The target is a DUF2846 domain-containing protein from Paracoccus, possibly just one domain of the full protein.

Target sequence: MFRLIALLLMIATALPARADDRPQAGLMWNRSGLPATLPLVVRTMAGRDHAVFLSDAEGRDIMAGYIRGGDLFRLLVPPGTWRVRFAHGRTWQGEGKLFGPATEWTLIERPMAFGAGIARRHGHIIRLIESDGRMQVASIGPMDQCQALMVTTEVSDLDDERDTPNRLPAPALRRLEIDLETRSRVCG

The site spans several strands and their neighbouring loops. It mixes the hydrophobic side chains of Trp105 and Leu107 with the charged ones of Arg83, Arg85, Glu109 and Arg134. The binder is a 123-residue nanobody, numbered sequentially rather than by an antibody scheme.

Starting binder: EVQLVESGGGVVQPGGSLRLSCAASGFTSSRDIMYWYRQAAGIERELIAAILSDGATFYVDSVKGRFTISRDNSENTMYLQMNSLRAEDTGLYYCARFKASGVIYVGRNNDIWGQGTLVTVSS

At the start, the binder's Phe58 in CDR2 rests on the target's Arg85, Trp105 and Leu107, while its Ile33 and Leu52 lie against target Glu109. Binder Asp54 and Asp111 form salt bridges with target Arg83 and Arg134, respectively. Each round mutates the running best binder and compares the variant with it. All structures and outcomes here are computed, not measured.

Round 1 changes isoleucine 104 to tyrosine and arginine 108 to proline, both in CDR3, and predicted binding remains comparable. The isoleucine grazed the target's Val137 and Ala138, whereas the tyrosine leans on its Ser139 in a shifted pose. Binder position 108 has no lasting contact either way. Neither mutation is kept.

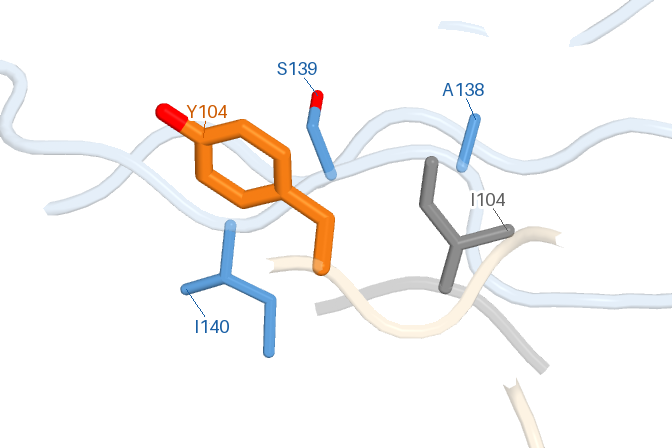
Isoleucine 104 (gray) to tyrosine (orange) beside target Ala138, Ser139 and Ile140 (blue), with the old binder overlaid on the new pose. Only one of the repeated predictions is pictured each time, with dashes for its possible hydrogen bonds; the text goes by what most predictions agree on, which may be fewer bonds.

Round 2 pairs isoleucine 33 to aspartate in CDR1 with aspartate 111 to leucine in CDR3. With both in place, modelled binding is far weaker than for the running best, and no reliable pose emerges. An acid replaces the side chain that lay against target Glu109, and leucine cannot keep the salt bridge to target Arg134. Either change could be responsible.

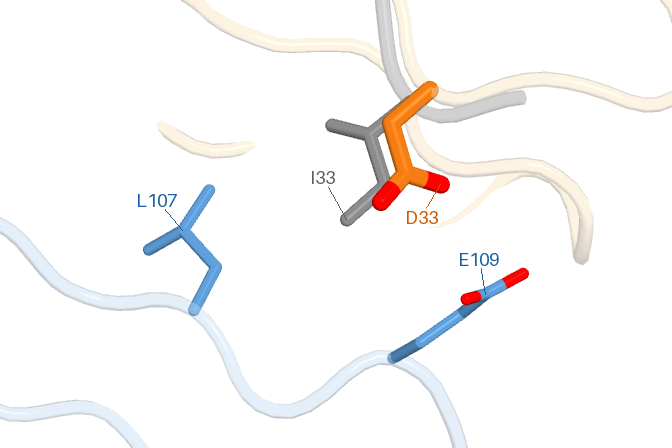
Isoleucine 33 to aspartate, overlaid on the earlier pose, with target Leu107 and Glu109.

In round 3's variant, phenylalanine 58 to leucine, predicted recognition of the target is far poorer, and the binder cannot be placed with confidence. Leucine is still hydrophobic, so the patch formed by target Arg85, Trp105 and Leu107 seems to need more than that, probably the broad, flat face of the phenyl ring.

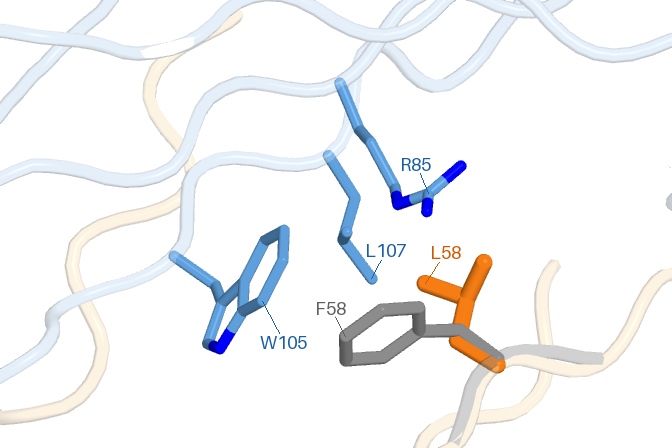
Phenylalanine 58 to leucine, overlaid on the earlier pose, with target Arg85, Trp105 and Leu107.

Round 4, isoleucine 33 to asparagine, comes out as a large loss in computed affinity, with no dependable pose. Asparagine is similar in size and uncharged, but polar. This suggests that nonpolar packing against target Glu109, whose side chain has a hydrocarbon stem, matters in itself.

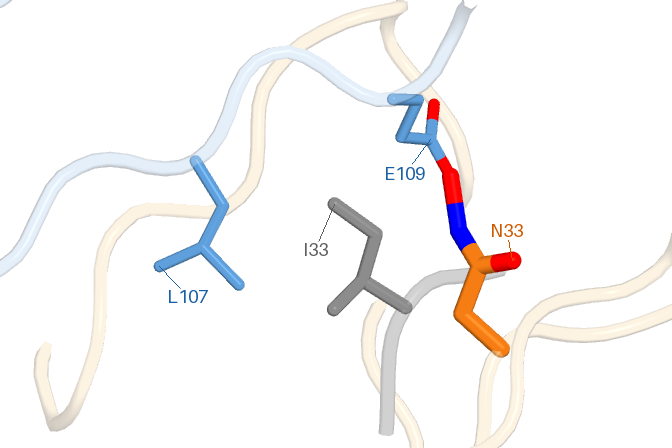
Isoleucine 33 to asparagine near target Leu107 and Glu109.

In round 5, valine 103 to isoleucine and tyrosine 105 to aspartate are predicted to weaken binding greatly. Both original CDR3 residues only skimmed the target, along its stretch from Val137 to Ile140. The variant has no trustworthy pose, and such light contacts do not explain the loss.

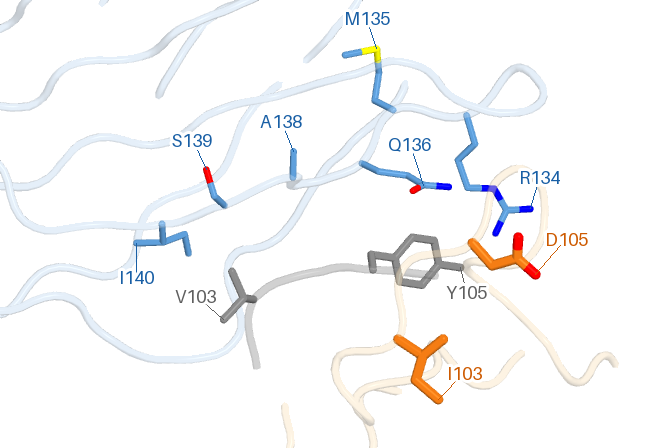
Tyrosine 105 to aspartate and valine 103 to isoleucine, overlaid on the earlier pose, with target Arg134, Gln136, Ala138 and their neighbours.

After round 6 changes phenylalanine 98 to tryptophan, predicted binding deteriorates. Either ring at this CDR3 position sits against target Arg134. The larger, rigid indole may be harder to accommodate, though the unchanged contact gives no clear reason.

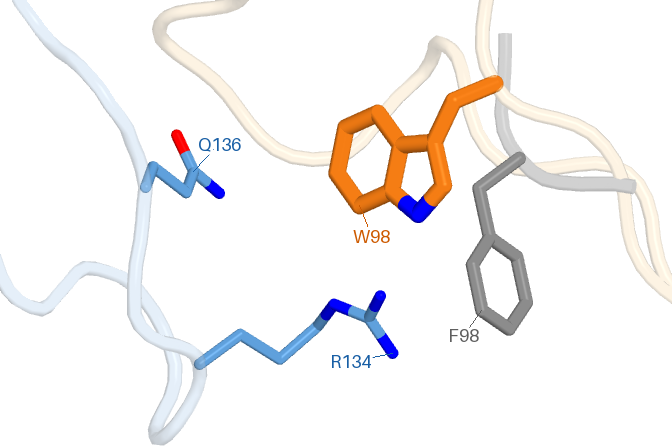
Phenylalanine 98 to tryptophan beside target Arg134 and Gln136.

Round 7 combines leucine 52 to proline with glycine 102 to leucine, and binding is expected to be far weaker than for the running best. Leu52 in CDR2 lay across target Arg83 and Glu109, while Gly102 in CDR3 only brushed target Arg110. Proline could remove packing and distort CDR2, but with two mutations and no settled pose, the cause stays open.

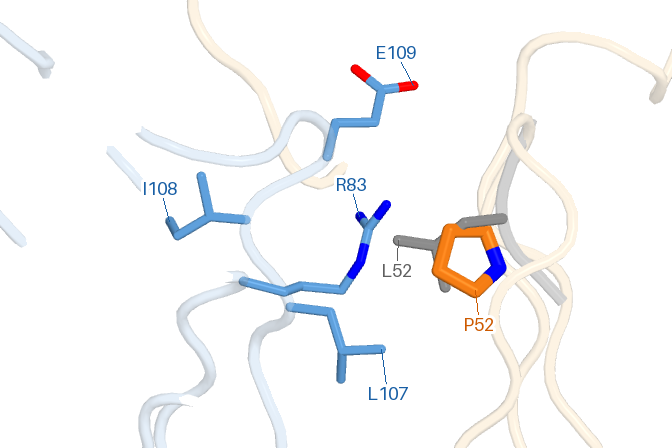
Leucine 52 to proline among target Arg83, Leu107, Ile108 and Glu109.

Round 8's variant carries leucine 52 to asparagine and phenylalanine 58 to tryptophan, and its modelled recognition is far poorer. No convincing pose is found. A polar group replaces the leucine at target Arg83 and Glu109, and a bigger ring may overfill the patch around target Trp105. The two effects cannot be separated.

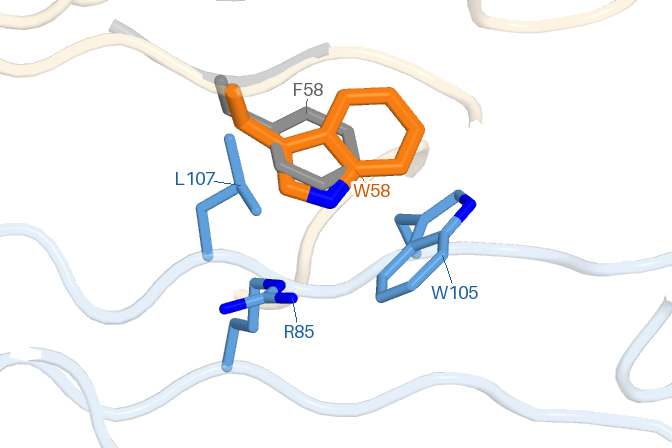
Phenylalanine 58 to tryptophan, overlaid on the earlier pose, with target Arg85, Trp105 and Leu107.

Round 9, aspartate 54 to arginine, brings a large loss in predicted affinity and leaves the binder's placement uncertain. This CDR2 aspartate paired with target Arg83, so reversing its charge probably turns an attraction into a repulsion.

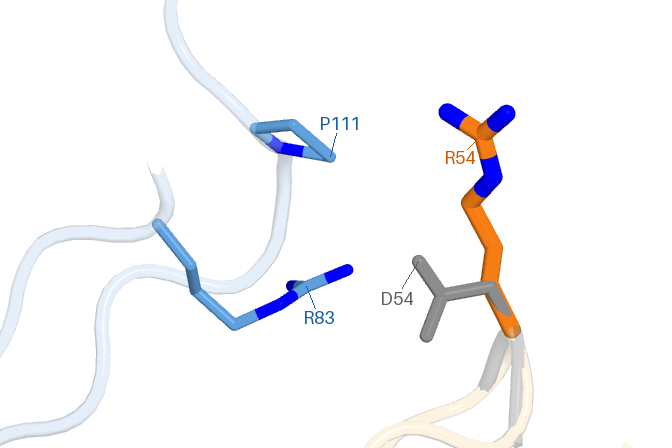
Aspartate 54 to arginine, overlaid on the earlier pose, with target Arg83 and Pro111.

In round 10, phenylalanine 58 to valine and alanine 100 to glutamate are predicted to weaken binding sharply, with no reliable pose. Valine would cover less of the target's Trp105 patch than the ring did. The glutamate adds negative charge where CDR3 just reached target Glu109, so both may contribute.

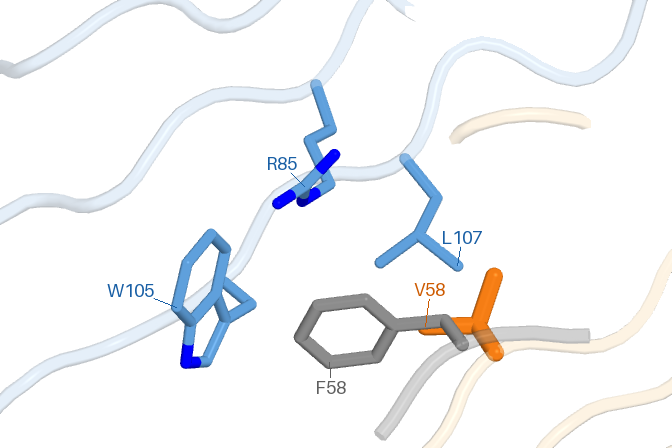
Phenylalanine 58 to valine with target Arg85, Trp105 and Leu107.

Round 11 changes aspartate 54 to tryptophan and valine 103 to leucine, and computed binding deteriorates severely. The pose is again unresolved. Losing the salt bridge to target Arg83 is a plausible cause, although the change at 103, which lightly touched target Ala138 through Ile140, cannot be ruled out.

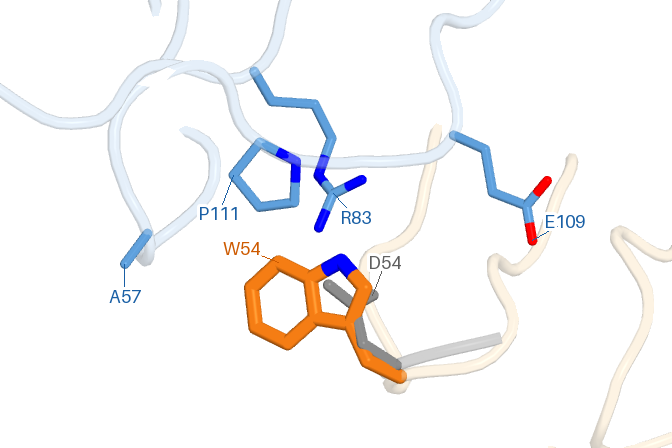
Aspartate 54 to tryptophan, overlaid on the earlier pose, with target Arg83, Glu109 and Pro111.

Round 12, still working from the starting binder, makes arginine 31 to glycine in CDR1 and alanine 100 to serine in CDR3. With these in place, predicted binding is stronger than for the running best. Both old residues grazed target Glu109; the glycine still does, while the serine has no consistent contact.

The pose shifts, bringing binder Tyr105 against target Gln136 and binder Arg108 against target Arg134, despite the two arginines' like charges. The gain may come from this repositioning, and neither mutation can be credited alone. Both are carried forward.

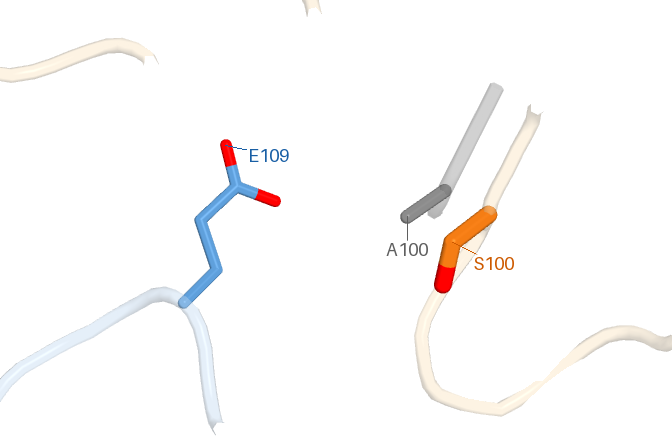
Alanine 100 to serine near target Glu109.

In round 13's variant, leucine 52 to glutamate with phenylalanine 58 to tyrosine, predicted recognition is far poorer and no pose is dependable. Glutamate might pair with target Arg83, but it would also sit by target Glu109, and tyrosine brings a hydroxyl to the target's Trp105 patch. Either could disrupt packing, and both are dropped.

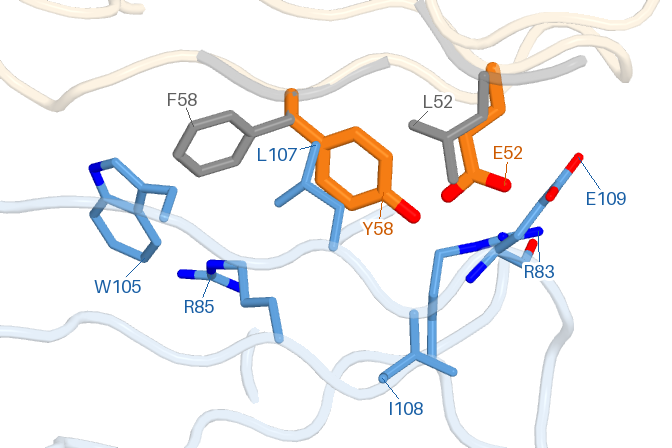
Phenylalanine 58 to tyrosine and leucine 52 to glutamate, overlaid on the earlier pose, with target Arg83, Arg85, Trp105, Leu107 and Glu109.

Round 14, tyrosine 105 to leucine, yields a gain in computed affinity and becomes the running best. The CDR3 tyrosine lay against target Ser131, Asp132 and Gln136, yet the leucine makes no persistent contact. The contacts do not explain the gain, though the loop may settle more easily with leucine.

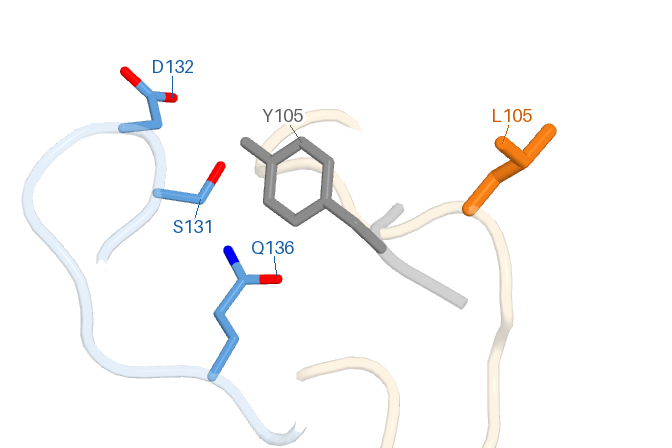
Tyrosine 105 to leucine with target Ser131, Asp132 and Gln136.

In round 15, phenylalanine 98 to arginine and glycine 102 to proline are predicted to strengthen binding, and both are kept. Phe98 had by now only a glancing contact with target Arg134; the new arginine lies against it despite the shared charge. Gly102 had no stable partner, whereas the proline rests on target Gln136.

The pose shifts, and binder Arg108 leaves target Arg134. Binder Lys99 gains a backbone hydrogen bond with that arginine, and binder Ser100 bonds backbone to backbone with target Val137. Proline may stiffen CDR3 in a shape that suits this strand, but neither mutation is tested alone.

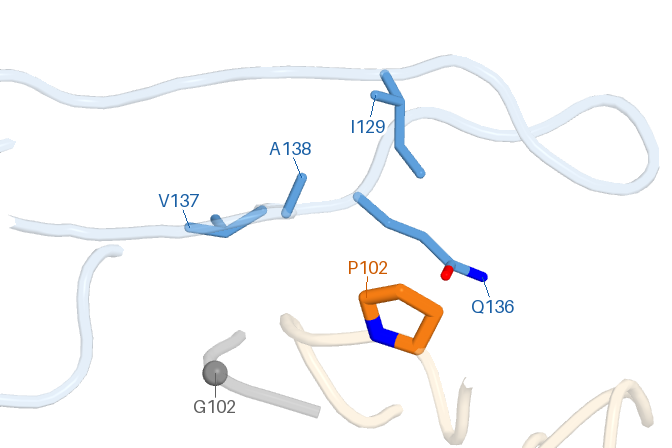
Glycine 102 to proline with target Ile129, Gln136, Val137 and Ala138, the old binder overlaid on the new pose.

This variant is the overall best, with a confidently modelled interface and far better predicted binding than the start. It carries arginine 31 to glycine, phenylalanine 98 to arginine, alanine 100 to serine, glycine 102 to proline and tyrosine 105 to leucine.

Final binder: EVQLVESGGGVVQPGGSLRLSCAASGFTSSGDIMYWYRQAAGIERELIAAILSDGATFYVDSVKGRFTISRDNSENTMYLQMNSLRAEDTGLYYCARRKSSPVILVGRNNDIWGQGTLVTVSS

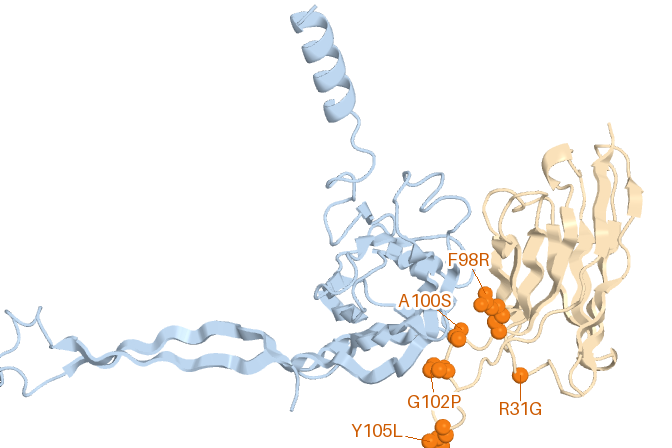
The final complex, with the target pale blue, the binder pale orange and the side chains that differ from the start as orange spheres.

Against this target, the predictions favor phenylalanine at binder position 58 over target Arg85, Trp105 and Leu107, a nonpolar isoleucine at 33 against target Glu109, and an acid at 54 facing target Arg83. Single mutations support all three. Keeping the binder's Leu52 and its Asp111 salt bridge also looks sensible, though that evidence comes only from paired mutations.

In CDR3, they favor a loop that hydrogen-bonds through backbone to the target's strand from Arg134 to Val137. The best-ranked version has leucine at 105, Arg98 together with Pro102, and Ser100 together with CDR1's Gly31. The predictions argue against a smaller aliphatic residue at 58, a polar one at 33, a positive charge at 54 and tryptophan at 98. Even tyrosine and tryptophan at 58 deserve caution, although each is tried only alongside a change at 52.